Fitting a helical minibinder to a charged loop surface on an L,D-transpeptidase

This site mixes exposed aromatic and proline rings with charged side chains, mostly on loops. A binder has to cover the rings without burying an unpaired charge or crowding the backbone. The target is an L,D-transpeptidase family protein from Pseudomonadota, possibly a single domain of it, and the binder is a helical protein of 68 residues. All structures and binding effects here are inferred by computation, and none has been observed experimentally.

Target sequence: MNLLVKDNHIYINGTKYDCAVGKNGITNKKSEGDMSTPVGEYRFNHIYYRSDRIKRLSFLLSSSEIFPEDGWCDDPKSKYYNQHIKFPFKDKAEALYRDDNLYDIICVLNYNTSPIIKGKGSAIFLHSAKRNFEGTEGCIAIDRKLLMKVSENISDQSIISIEI

Starting binder: MMTDEEEIEEVIEEMVERGVSRRYLEQVREVAEKMAERARAEGRPPDSENSLLGFFRRRLEAALEALQ

Modelled complex:
């Protein structure tokens, strides 16, 4: 399954769906905290999911459960920048175990992962959108039911293309 | 070999020494609270005075009090 993100829409097999991107739009010059989504072609590295909330899904891509201690390092000074971590953690990190449903499924894009360049941006995920499709801090967000279907059909060969 | 308590203590001490924000420590306290809630929901003991989670929560409270 391949995905195209353009003009606040996601295209899957030619079908257009709403999506949210970073509040500051799509950019070719991303940095940490700029509220933008990176232009380019990306693969998916891994799926994280709330096993206490998500039942009866089967993933083609490698996957791990989200527990309360799971986080993602967004500290540009850290040697763990843009990587999964567990709390307690000495550098700045985002908690993945949320009260809302936005991170019930996370598909991790390979943006800034091979190699990781500190400060170029972290935590670029495909996750669930708010009902109003409010812009994100840089992630791509889609409808929850659509995400459940997408997450079962993406593999390490799938490409997400993000166009201005 | 030292236990997870020693690792927890070292991490929290480093955060305080580096001057992390009170807001960040409050977020980490929320993480610990959710760990206790998840354990209860799964039928595990959430914490006790001798548990690693109990130690983690007590050290976070001490660090938060010291940042006033």
């Amino acid at each position: 399954m391949n995905l195209l993100v353009k003009d606040n829409h996601i295209y899957i097999n030619g079908t257009k769906y709403d999506c949210a991107v970073g509040k500051n739009g799509i950019t070719n010059k991303k940095s940490e905290g700029d509220m933008s989504t990176p232009v380019g072609e990306y693969r998916f590295n891994h799926i994280y999911y709330r096993s206490d909330r998500i039942k009866r899904l089967s993933f083609l891509l490698s996957s791990s459960e989200i527990f309360p201690e799971d986080g993602w390092c967004d500290d540009p000074k850290s040697k763990y920048y843009n990587q999964h971590i567990k709390f307690p953690f000495k550098d700045k990190a985002e908690a993945l175990y949320r009260d809302d449903n936005l991170y019930d499924i996370i598909c991790v894009l390979n943006y800034n992962t091979s190699p990781i360049i500190k400060g170029k941006g972290s935590a670029i995920f495909l996750h669930s959108a708010k009902r109003n499709f409010e812009g994100t801090e840089g992630c791509i967000a889609i409808d929850r039911k659509l995400l459940m279907k997408v997450s079962e059909n993406i593999s390490d060969q799938s490409i997400i293309s993000i166009e201005i | 070999m030292m236990t997870d308590e020693e690792e927890i203590e070292e991490v929290i001490e480093e955060m305080v020494e580096r001057g992390v924000s009170r807001r960040y420590l409050e977020q980490v306290r929320e993480v610990a609270e959710k760990m206790a809630e998840r354990a209860r929901a799964e039928g595990r003991p959430p914490d006790s005075e001798n548990s690693l989670l109990g130690f983690f929560r007590r050290r976070l409270e001490a660090a938060l009090e010291a940042l006033q």

In the starting model, the binder's first helix lies along target residues Pro88 to Asp91. Its second helix runs from the target's Lys92 past Phe87 to the region around Pro68 and Asp99, and its third touches Pro88.

The first mutant is M2V/R18Q. Binder Met2, in the opening loop, has no lasting target contact, while Arg18 in the first helix forms a salt bridge with target Asp91. Compared with the starting design, its binding is predicted to be better. Val2 rests on target Pro88, and Gln18 hydrogen bonds to Asp91 and the Lys90 backbone. Either change could outweigh the lost salt bridge, and both are carried forward.

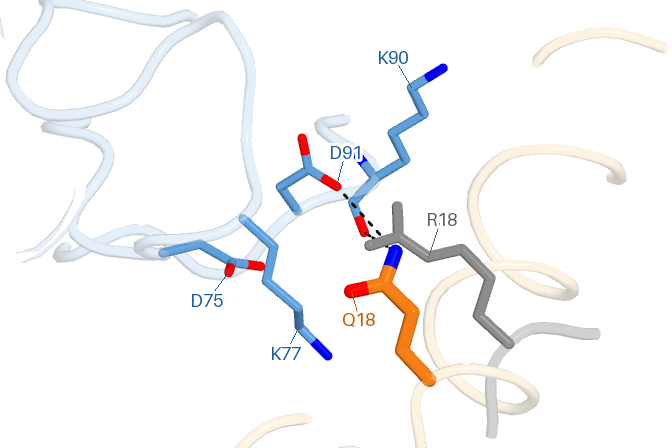
R18Q near target Lys90 and Asp91, with the old side chain in gray, the new one in orange and target residues in blue. These views use one predicted model apiece and draw its polar contacts as dashes; only those that persist from model to model count as bonds in the text.

V31L/M35E alters the binder's second helix, where Val31 touches target Phe87 and Met35 lies against Pro68 and Glu69. The modelled interface binds far worse than that of the best design so far. The binder changes pose, with Leu31 now against Pro68 and Glu69, and Glu35 only grazing Pro68. Repulsion from Glu69 and a poor leucine fit are both plausible causes, and the edits are dropped.

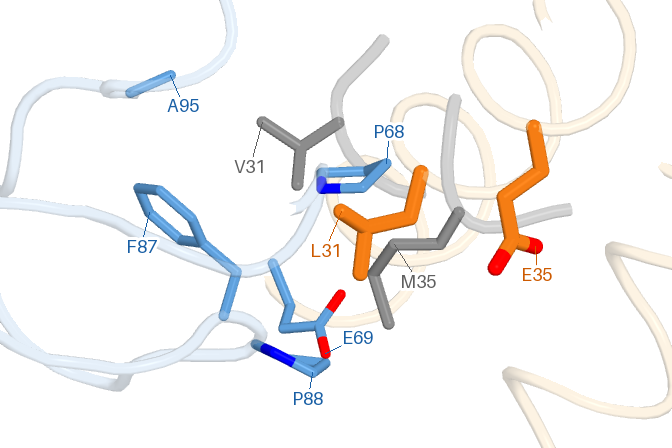
V31L/M35E with target Pro68, Glu69 and Phe87.

In I8L/R38K, the residues replaced are the binder's Ile8, which brushes target Pro88 from the first helix, and Arg38, which meets Phe67 and Pro68 from the second. The predicted interaction keeps about the strength of the best design so far. Leu8 makes fuller contact with Pro88, and Lys38 retains both of arginine's partners, probably because it is also long and positive. Neither edit is kept.

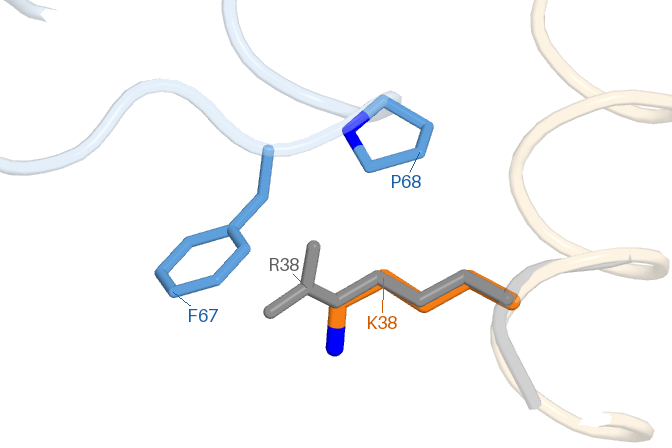
R38K beside target Phe67 and Pro68.

E14Q removes a charge from the binder's first helix, where Glu14 lies against target Lys90. The prediction makes this a gain for binding. Gln14 touches the same lysine, so the contacts do not explain the gain, though a neutral amide may be easier to shield from water or to place near target Asp91. The edit joins the best design so far.

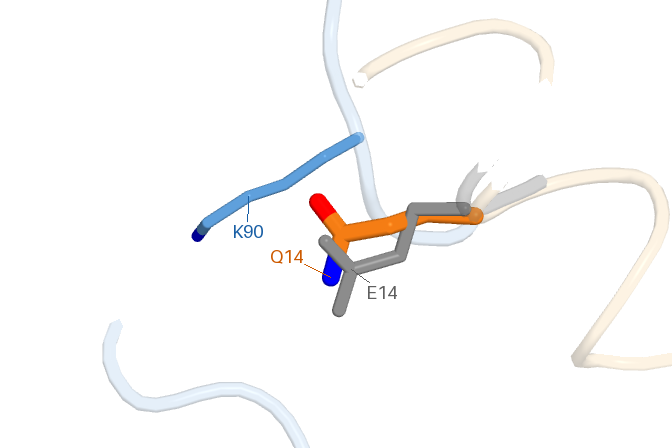
E14Q next to target Lys90.

V31I/K34L changes two residues of the second helix. Binder Val31 sits on target Phe87, while Lys34 touches Pro68 and Tyr97, hydrogen bonds to the Tyr97 backbone and forms a salt bridge with Asp99. Judged against the best design so far, the pair confers greatly diminished predicted binding. No reliable placement of the binder emerges. Leucine can make neither of lysine's polar bonds, a likely cause, although isoleucine may contribute. Both edits are discarded.

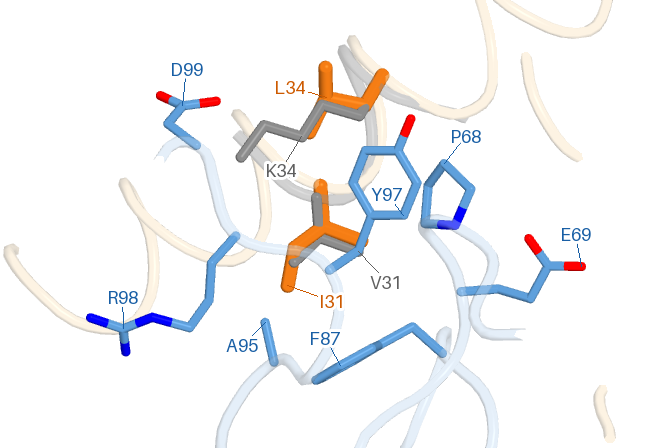
V31I/K34L with target Phe87, Tyr97 and Asp99.

V2M restores the original residue in the binder's opening loop, where Val2 touches target Pro88. Carrying it, the binder is impaired in computed binding relative to the best design so far. Met2 finds no stable contact, and binder Gln18 loses its bond to the target's Lys90 backbone. This reversal isolates a benefit of valine, whose short, branched side chain may settle on the proline more readily. Val2 stays.

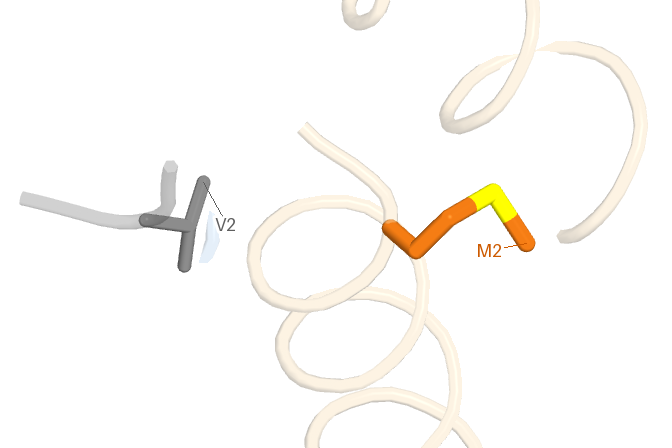
V2M, with the old binder laid onto the new pose and no target residue near enough to draw.

Q18D/V28L replaces binder Gln18, which hydrogen bonds to target Asp91 and the Lys90 backbone, and Val28, which touches Phe87 from the second helix. Set beside the best design so far, the mutant is predicted to bind worse. Leu28 still touches Phe87, but Asp18 has no lasting partner, perhaps because Asp91 repels it. Binder Val2 gains a backbone hydrogen bond with Pro88 and contact with Phe89, and Met35 reaches Phe87. However, binder Val11 leaves Pro88 and Phe89, and Gln14 leaves Lys90. The pair is not kept.

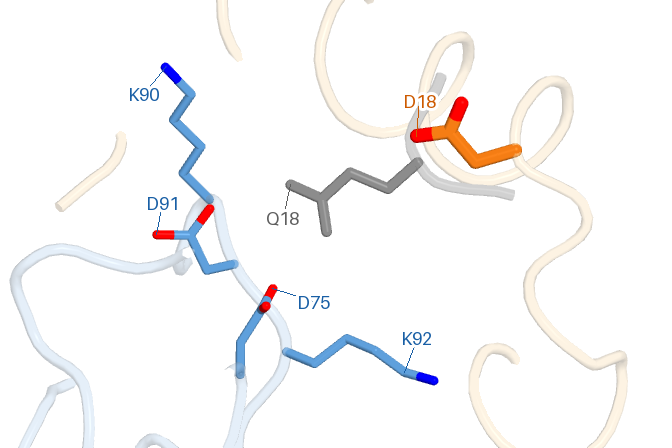
Q18D near target Lys90 and Asp91.

V11S/F56Y adds a hydroxyl at two hydrophobic positions. Binder Val11 in the first helix spans target Pro88, Phe89 and Lys90, and Phe56 in the third helix touches Pro88. The modelled interface binds much as that of the best design so far does. Ser11 retains only Lys90, while Tyr56 stays on Pro88. Binder Ile8 gains contact with Pro88 and Gln14 bonds to Asp91, which may offset Val2 leaving Pro88 and Gln18 losing its backbone bond. Neither edit is adopted.

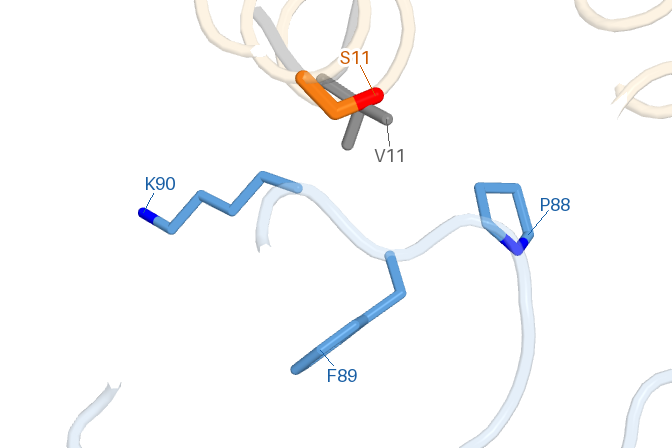
V11S beside target Pro88, Phe89 and Lys90.

K34Y replaces the binder lysine that touches target Pro68 and bonds to the Tyr97 backbone and Asp99. The predicted interaction loses a great deal of strength against the best design so far, and the model cannot place the binder with confidence. Tyrosine can donate a hydrogen bond, but it lacks the positive charge and flexible reach that this spot appears to need. Lys34 stays.

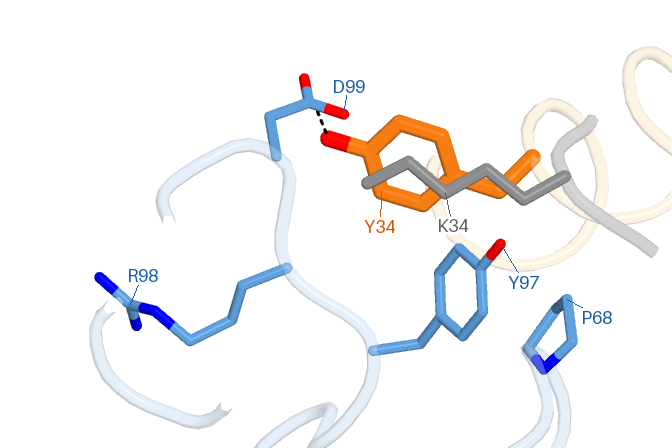
K34Y with target Pro68, Tyr97 and Asp99.

V28E puts an acid in the second helix, where binder Val28 touches target Phe87. On the prediction, this is a loss for binding. The pose changes, and Glu28 lies against Pro88 instead. A carboxylate is probably a poor cover for an aromatic ring, as it gives up water and gains no countercharge. The edit is dropped.

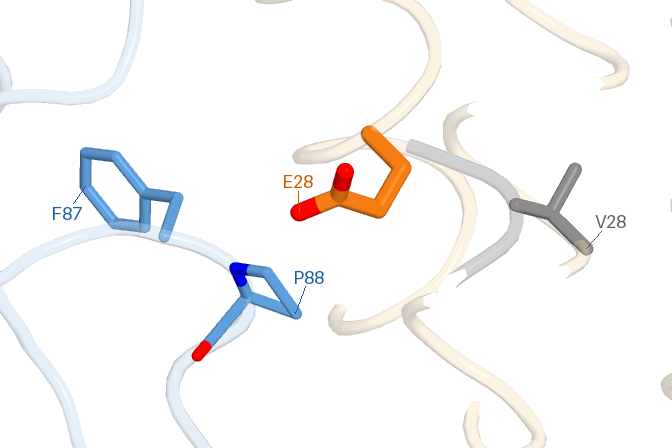
V28E near target Phe87 and Pro88, with the old binder laid onto the new pose.

V20W/K34Y changes binder Val20, a loop residue that just grazes target Lys92, along with Lys34, the partner of Pro68, Tyr97 and Asp99. Against the best design so far, the pair confers much poorer predicted binding. Again no trustworthy pose is found. K34Y does this by itself, so all that can be said of Trp20 is that it brings no rescue. Neither is kept.

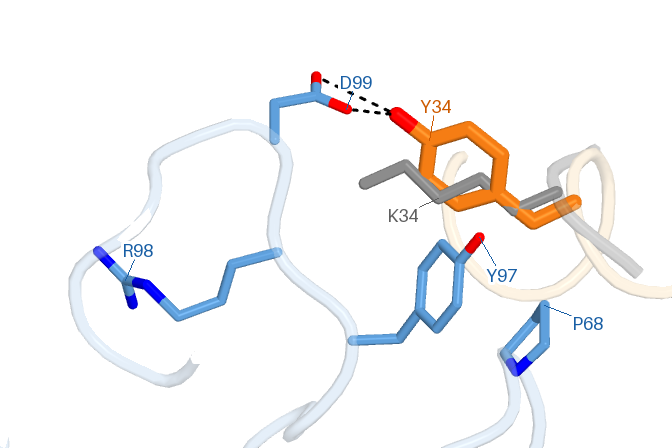
K34Y, from the V20W/K34Y mutant, with target Pro68, Tyr97 and Asp99.

F56Y on its own adds a hydroxyl to the binder ring that touches target Pro88. With this edit, the binder is heavily impaired in computed binding relative to the best design so far. The pose shifts and Tyr56 has no lasting target contact. The same edit was tolerated alongside V11S, so its cost seems to depend on its surroundings, with the smaller serine perhaps making room for the hydroxyl. It is set aside.

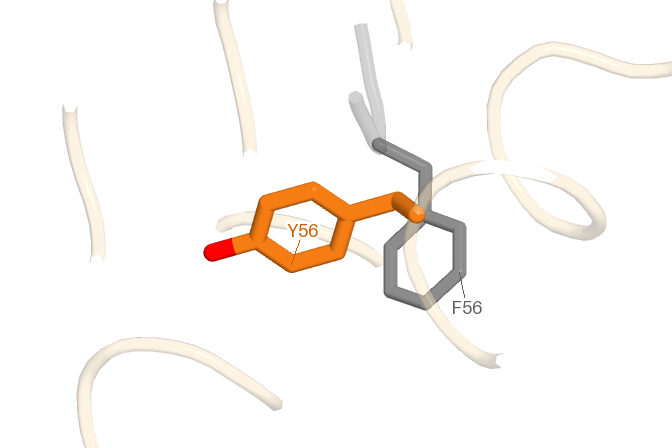
F56Y, with the old binder laid onto the new pose and no target residue within drawing range.

V11M lengthens the binder side chain that spans target Pro88, Phe89 and Lys90. Compared with the best design so far, its binding is predicted to be worse. Met11 keeps all these partners, but binder Gln14 leaves Lys90 and Gln18 loses its hydrogen bonds to Lys90 and Asp91. The extra length may hold the first helix away from the target loop. Val11 stays.

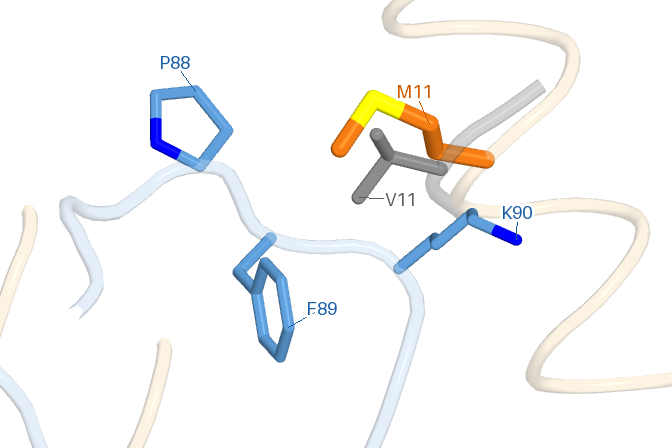
V11M beside target Pro88, Phe89 and Lys90.

E17R/F56W reverses the charge of binder Glu17, a first-helix residue with no lasting target contact, and enlarges Phe56, which touches target Pro88. The modelled interface binds better than that of the best design so far. Trp56 covers both Phe87 and Pro88, Arg17 has no steady partner, and binder Gln18 loses its bond to the Lys90 backbone. The broader ring is an appealing explanation, but arginine could help at a distance from the target's acidic residues, and neither edit is tested alone. Both are carried forward.

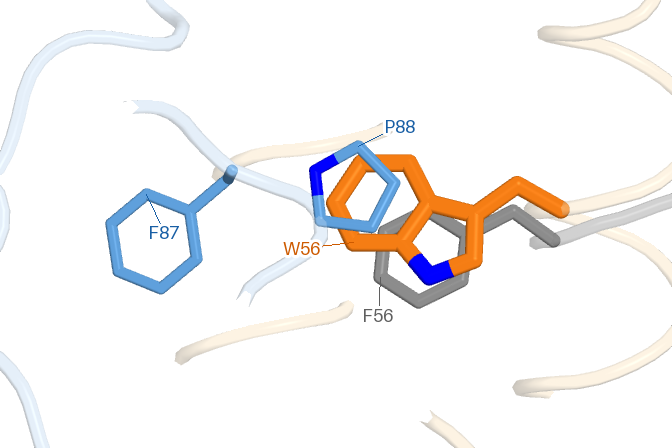
F56W with target Phe87 and Pro88.

V20A trims binder Val20, a loop residue that now makes no stable target contact. The predicted interaction holds roughly the strength of the best design so far. Ala20 also stays clear of the target, which probably explains the indifference, although binder Val11 loses touch with target Lys90. The edit is not kept.

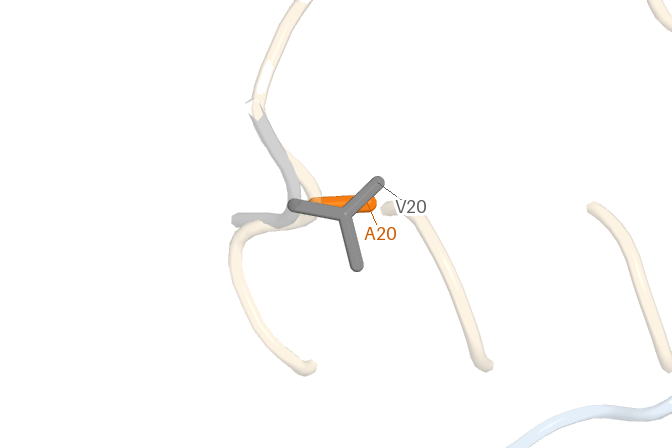
V20A, with no target residue close enough to draw.

Q18N shortens binder Gln18, which hydrogen bonds to target Asp91. By the prediction, this makes essentially no difference to binding. Asn18 only skims Lys90 and Asp91, suggesting that the hydrogen bond is worth little in this design. The earlier loss with Q18D/V28L may therefore owe more to the negative charge or the leucine. Gln18 is retained.

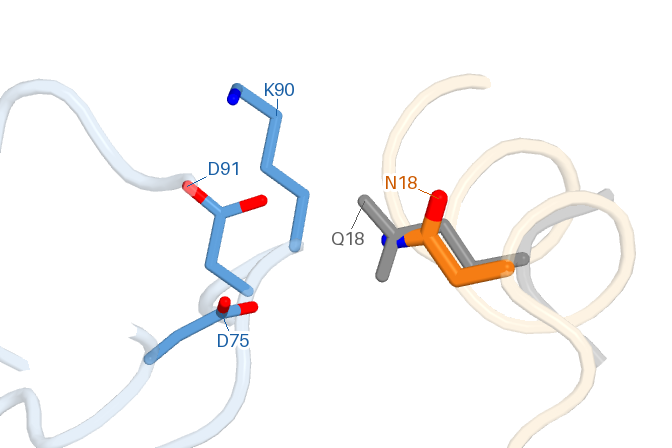
Q18N near target Lys90 and Asp91.

The best design overall carries M2V/E14Q/E17R/R18Q/F56W. It has a confidently modelled interface and is predicted to bind far better than the start.

Final binder: MVTDEEEIEEVIEQMVRQGVSRRYLEQVREVAEKMAERARAEGRPPDSENSLLGFWRRRLEAALEALQ

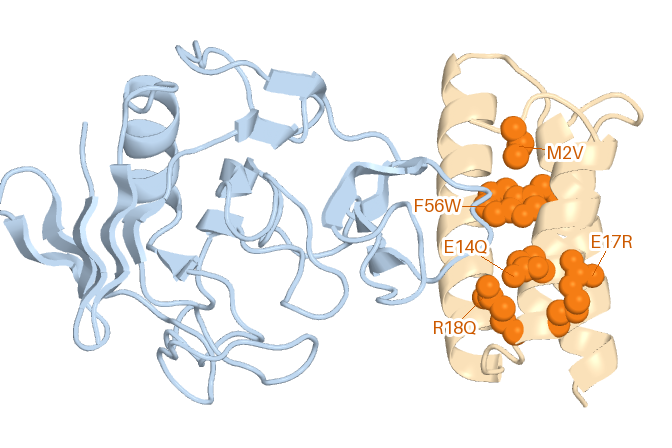
The whole final complex, with the target in pale blue, the binder in pale orange and side chains that differ from the start as orange spheres.

The predictions favor a hydrophobic cover for target Phe87 and Pro88, made of compact valines at binder positions 2, 11, 28 and 31 and a broad ring at 56, where tryptophan succeeds together with Arg17. They disfavor methionine at 2 or 11, an acid at 28, and tyrosine at 56 while Val11 is present. Both mutants that enlarge position 31 fare badly, though each has a second edit.

The clearest polar requirement in the models is binder Lys34, which reaches target Asp99 and the Tyr97 backbone. Every mutant that replaces it loses a reliable pose. Nearby, binder Met35 and Arg38 cover target Pro68, and Arg38 pairs with Glu69 in the final model. Lysine appears tolerable at 38, while an acid at 35 is suspect.

Along target Lys90 and Asp91, the predictions favor neutral amides at binder positions 14 and 18, with acids best avoided. Binder Tyr24 hydrogen bonds to the backbone of target Asp91 and Ala93 and lies against Lys92, but it is never varied, so its importance remains untested.